Fitting a helical minibinder to a bacterial acetyltransferase

A protein surface rich in loops and polar groups poses a chemical problem: water already suits it well, and a binder has to make up for the hydrogen bonds it displaces. The site considered here, on L-2,4-diaminobutyric acid acetyltransferase from Neptunomonas antarctica, mixes acids, amides and hydroxyls with a few nonpolar side chains. All the structures and binding outcomes below are computed, not measured.

The target sequence is: MYLNNVNLRTSSAKYTMAMNLTDLNFRSPLAEDGMAVNELIGRCPPLDTNSGYCNLLQCSDFSDTSIVAVTPDNEIVGFISGYLPPQRPETLFVWQVALDEKWRGKGLARQMLSDLFERQTNVSHLETTISPGNTASEHLFKRFFESQNMMVEKTVRFSRKTHFANKHPDEVLYRGGPD

The starting 69-residue minibinder is: SDLSPIRLARLYKLQQKFGAQLKKEVKEPLDKEELTRRFKQFIKENGFEADEEEIKEVVERVYRRQQRR

Modelled complex:
């Protein structure tokens, strides 16, 4: 009696509290997060998957330019990977944004991106590439650039013909920075 | 003088941090003279030196962002 009702209420209450963004901890990933990140990305179609080794590198060598969102139960529910291009050390390039499906549509990715950018003491520009038609990514980064009062330049960085051998649409570089 | 991309990026980040702290600590907009005085102290506390033109540009941006319509 109480066990069944308490379990259902506890699950419902815990489920409700786990969905609140203020309960999430934002931190740099650690190397031991790599396979959890791999699994998160794997459940985020149509996002391109990486080798587990690639995710381990993102969570180690690139941890200071990346961020995870973690529940009180230590579940990784969000991941943003990025790096500082060697030729543009004042620029954060954002490679991947992955959210657990249950956490989408709540502003989580934007909060993670803002926190990540704010942590970068020597970075003034943010870049990413977006395929035409990826409206979710376009909305995320448009809102981010607006929140930062940034000017945005758009150029085709990797073309379907020249770089992808006609196997993938253009990747358009969005570069935001000080006006 | 020192126009390195890293130095300029640090100045930009200090501008953003300064603006965020003002938003939390100050309820009413400050004039440019007070912003200038506070920003000079802020960058000094952060071990950063900026010339007068750079300070003026930062203050102009922060001032405009305070003056929402």
């Amino acid at each position: 009696m109480y066990l069944n009702n308490v379990n259902l209420r506890t699950s419902s209450a815990k489920y409700t509290m786990a969905m609140n963004l203020t309960d999430l901890n934002f931190r740099s990933p650690l190397a031991e997060d790599g396979m959890a990140v791999n699994e998160l990305i794997g459940r985020c179609p149509p996002l391109d998957t990486n080798s587990g080794y690639c995710n381990l590198l993102q969570c180690s060598d690139f941890s200071d330019t990346s961020i995870v969102a973690v529940t009180p139960d230590n579940e990784i529910v969000g991941f943003i990977s990025g790096y500082l291009p060697p030729q543009r050390p004042e620029t954060l390039f954002v490679w991947q944004v992955a959210l657990d499906e249950k956490w989408r549509g709540k502003g989580l990715a934007r909060q993670m991106l803002s926190d990540l950018f704010e942590r970068q003491t020597n970075v003034s520009h943010l870049e990413t590439t977006i395929s035409p038609g990826n409206t979710a990514s376009e909305h995320l980064f448009k809102r981010f650039f607006e929140s930062q009062n940034m000017m945005v330049e758009k150029t085709v960085r990797f073309s379907r013909k020249t770089h992808f051998a006609n196997k993938h649409p253009d990747e358009v570089l969005y570069r935001g920075g000080p006006d | 003088s020192d126009l390195s991309p890293i130095r300029l990026a640090r100045l930009y980040k200090l501008q953003q941090k300064f603006g965020a702290q003002l938003k939390k600590e100050v309820k009413e907009p400050l004039d440019k003279e007070e912003l200038t005085r506070r920003f000079k102290q802020f960058i000094k506390e952060n071990g950063f030196e900026a010339d007068e033109e750079e300070i003026k540009e930062v203050v102009e941006r922060v001032y405009r962002r305070q003056q929402r319509r």

At the start, the binder relies mostly on helix 1. Its P5 rests on target E90, I6 on target P89 and N122, A9 on target N122, V123 and S124, and Y12 on target S124 and P178. Binder K13 hydrogen bonds to the target backbone at F117, Q120 and V123. From helix 3, binder R65 reaches target N149.

What happens when the binder takes the replacements I6K and E57L? Predicted binding is reduced. Lysine puts a charge where isoleucine lay against target P89 and N122, while position 57, in helix 3, had no lasting contact to lose. The design has no reliable pose, so neither replacement can be singled out.

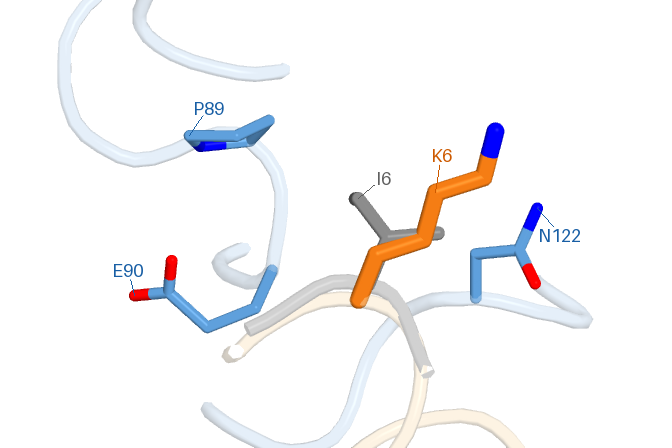
Binder I6K beside target P89, E90 and N122, with the old side chain gray, the new one orange and target residues blue. These views use one predicted model apiece and draw its polar contacts as dashes; a bond that most other predictions lack is treated as absent in the text.

How does the starting design respond to P5S and Y12H, both in helix 1? It is predicted to bind more weakly. The proline touching target E90 and the tyrosine touching target S124 and P178 both become smaller and more polar. Lost packing is a plausible cause, though the new placement is too uncertain to show it.

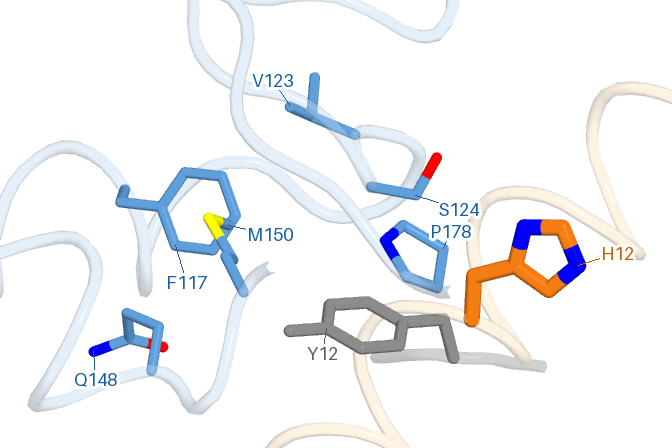
Binder Y12H with target F117, S124, M150 and P178 among the surrounding residues.

What about I6E together with R65N? Computed binding goes down, and no clear pose emerges. Glutamate brings a negative charge to the spot beside target P89 and N122, and asparagine may be too short to reach target N149 as arginine did.

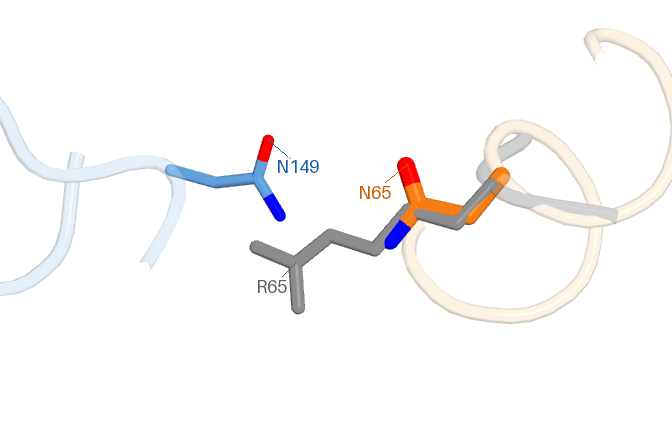
Binder R65N near target N149, with the variant laid onto the earlier design's pose.

Does pairing R10I with R65M change the picture? The pair is predicted to be damaging. Binder R10, in helix 1, only grazed target T121 and N122, while R65 leaned on target N149. Nonpolar replacements may suit these polar neighbours poorly, but there is no dependable pose to check.

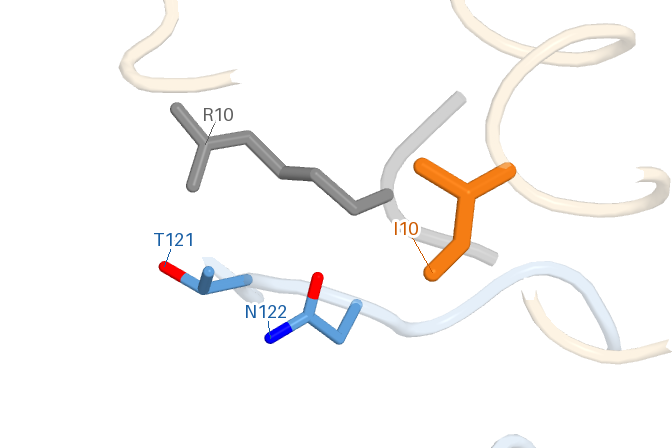
Binder R10I beside target T121 and N122.

What do A9Q and R61H do? They reduce predicted binding, so the starting design stays. Binder A9 sat against target N122, V123 and S124, where glutamine may lack room, and R61 in helix 3 only brushed target D179. Where the new side chains settle is unresolved.

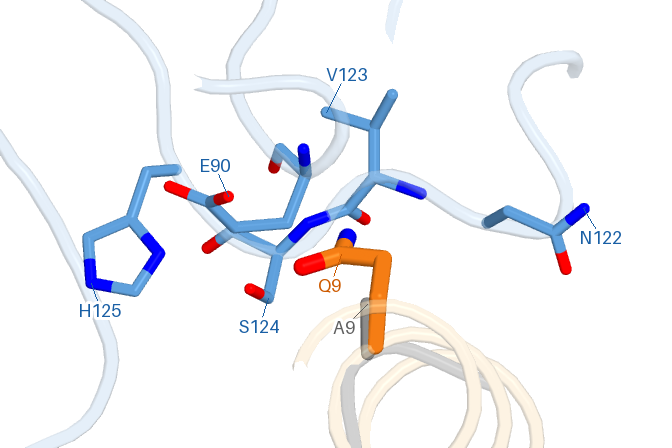
Binder A9Q laid onto the earlier design's pose, near target E90 and N122 through H125.

How do Q16L in helix 1 and E57L in helix 3 fare? Predicted binding is improved, and this becomes the best design so far. Binder L16 just grazes target Q148, as glutamine did, and position 57 still has no regular partner. Elsewhere, binder R68 gains a salt bridge to target D179, while R65 loses its packing on target N149. Leucine favors helices and may steady the binder, but the contacts at the replaced positions do not explain the gain.

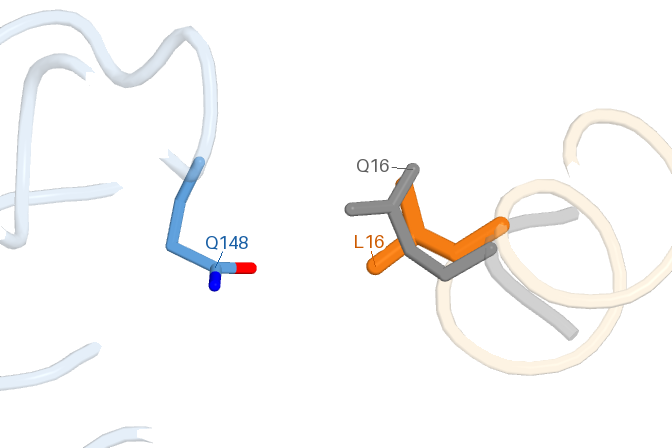
Binder Q16L next to target Q148.

With both leucines carried forward, what follows from R10Q and R61W? Computed binding goes down sharply, leaving no trustworthy pose. In the best design so far, binder R61 forms a salt bridge with target D179, which uncharged tryptophan cannot keep. That seems a likelier cause than changing R10, which only skims target T121 and N122, though the effects are not separated.

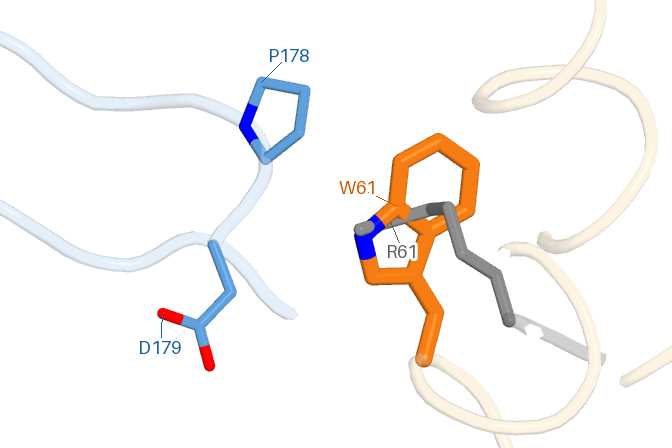
Binder R61W beside target P178 and D179.

And if the replacements are L16E and R64V? This design is predicted to bind more weakly. Binder E16 makes only glancing contact with target Q148 and N149, and position 64 in helix 3 has no stable contact before or after. Binder K13 also stops resting on target T121, which may reflect a less snug helix 1.

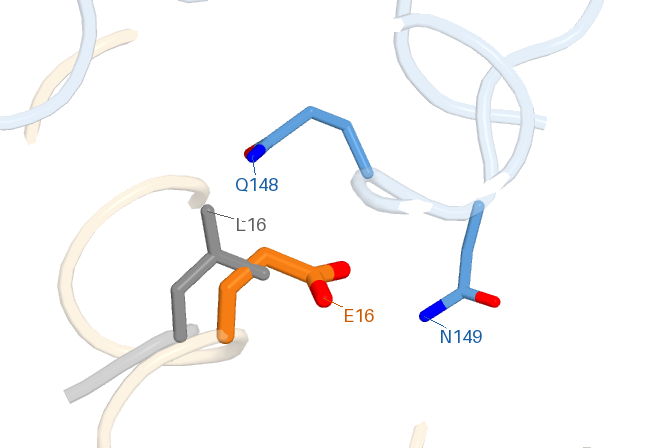
Binder L16E near target Q148 and N149.

What is the effect of A9Y with R61T? Predicted binding is greatly reduced, with no settled pose. Tyrosine may crowd target N122, V123 and S124 where alanine fitted, and threonine has neither the length nor the charge for the salt bridge to target D179.

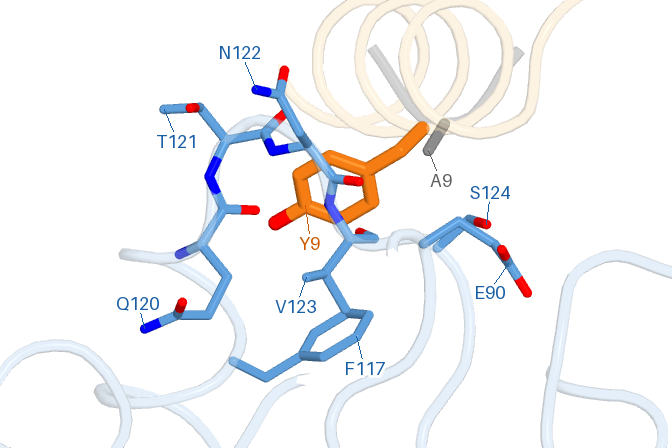
Binder A9Y laid onto the earlier design's pose, among target E90, F117 and Q120 through S124.

How does I6K behave alongside E54D? The design is predicted to bind far more tightly and becomes the best design so far. Binder K6 keeps the contact with target N122 but gives up those with P89 and E90, while position 54 in helix 3 remains without a steady partner.

The whole binder shifts. Its P5 leaves target E90, and its A9 eases off target V123 and S124. In exchange, binder Q15 hydrogen bonds to the backbone of target P178, and L16 settles against target F117 and M150. Burying leucine among these nonpolar groups plausibly drives the gain. The earlier design with I6K lost ground, so the benefit cannot be assigned to lysine alone.

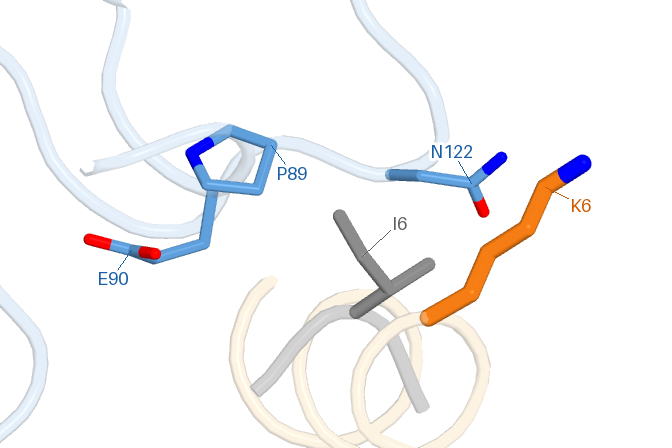
Binder I6K with target P89, E90 and N122.

From this new pose, where do K6F and A20E lead? They are predicted to be severely damaging, and the binder's placement becomes uncertain. Both sit in helix 1, where K6 lay against target N122 and A20 against target Q148. A bulky ring may fit the first spot poorly, or a longer, charged side chain the second.

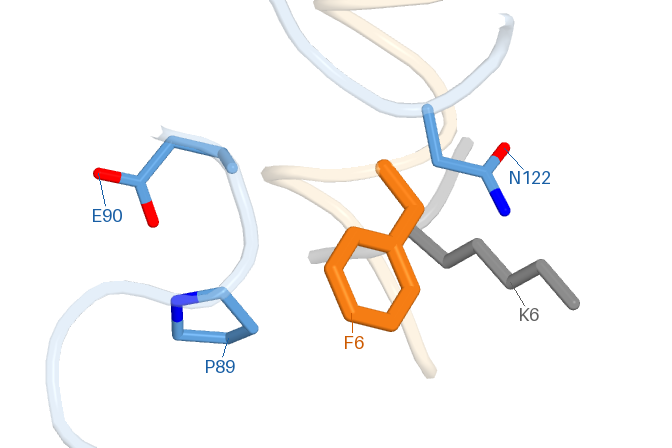
Binder K6F with target P89, E90 and N122.

What comes of L16V and R65K? Computed binding falls steeply, with no convincing pose. Binder L16 was nestled among target F117, S124, M150 and P178, and valine is shorter and less comfortable in a helix. Binder R65 lay along target N149 and M151, hydrogen bonding to N149 and the backbone of M150. Lysine keeps the charge but probably cannot reproduce the bonds of arginine's broad, flat tip.

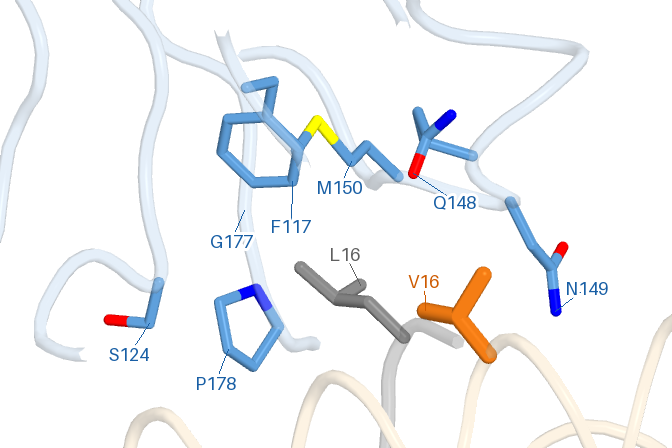
Binder L16V amid target residues including F117, S124, M150 and P178.

How about R10K with L16A? This design is predicted to bind much more weakly and cannot be placed reliably. Alanine would leave most of leucine's space by target F117 and M150 empty. Changing binder R10, which now rests on target T121, may add to the loss.

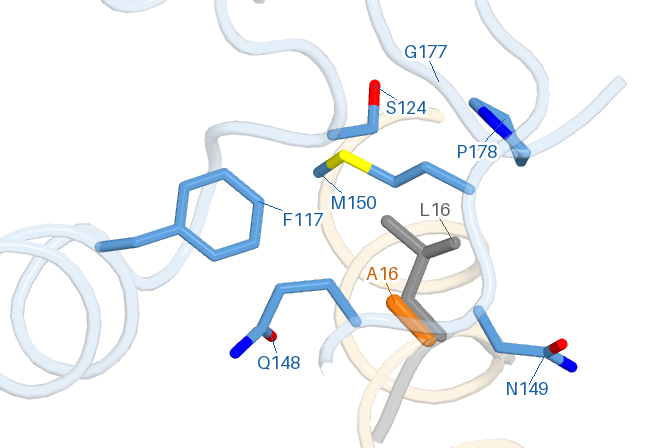
Binder L16A laid onto the earlier design's pose, near target F117, S124, M150 and P178.

What does A9Q do in combination with R65P? Predicted binding is greatly reduced, and no pose is well defined. Binder A9 now only brushes target E90, N122 and S124, so crowding is a less obvious explanation. Proline cannot make arginine's hydrogen bonds to target N149 and M150, and it may also distort helix 3.

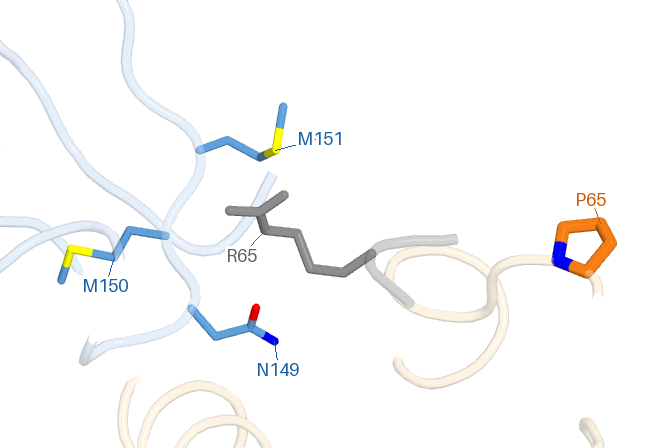
Binder R65P laid onto the earlier design's pose, beside target N149, M150 and M151.

What happens with D2N and K17I? Computed binding goes up, and both replacements are kept. Binder position 2, in a loop, has no persistent contact in either form. Binder K17, in helix 1, touched target E118 and formed a salt bridge with it, whereas isoleucine has no steady partner. The contacts do not explain the improvement, but they show that a design can lose a salt bridge and still come out ahead.

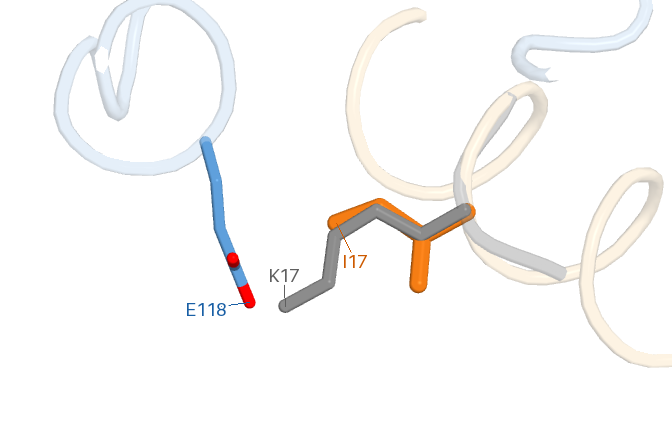
Binder K17I near target E118.

That last design is the best overall and is predicted to bind far more tightly than the start, with a confidently modelled interface. It carries D2N, I6K, Q16L, K17I, E54D and E57L.

Its sequence is: SNLSPKRLARLYKLQLIFGAQLKKEVKEPLDKEELTRRFKQFIKENGFEADEEDIKLVVERVYRRQQRR

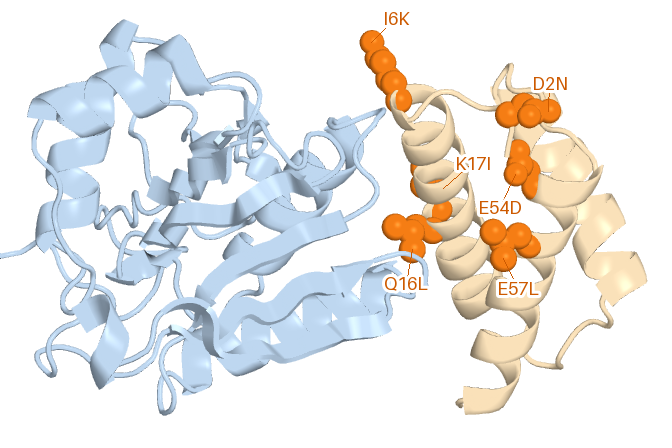
The final complex, with the target pale blue, the binder pale orange and side chains that differ from the start as orange spheres.

For this target, the predictions favor a nonpolar anchor surrounded by hydrogen bonds to the target's backbone. The anchor is binder L16, lying on target F117, S124, M150 and P178, with binder Y12 also covering P178. Around it, helix 1 supplies long polar side chains: K13 bonds to the backbone of target F117, Q120 and V123, R10 to that of T121, Q15 to that of P178, and K23 to that of E146. Binder K6 and the small A20 rest on target N122 and Q148, respectively.

On helix 3, the predictions favor arginines: R61 pairs with target D179, R65 bonds to the backbone of target N149 and M150, and R68 lies on target M151. They disfavor designs that shrink or charge binder position 16, enlarge A9, or replace R10, R61 or R65, even with lysine at 10 or 65. Because every replacement comes with a partner, these warnings rest on patterns across designs and do not isolate any single residue.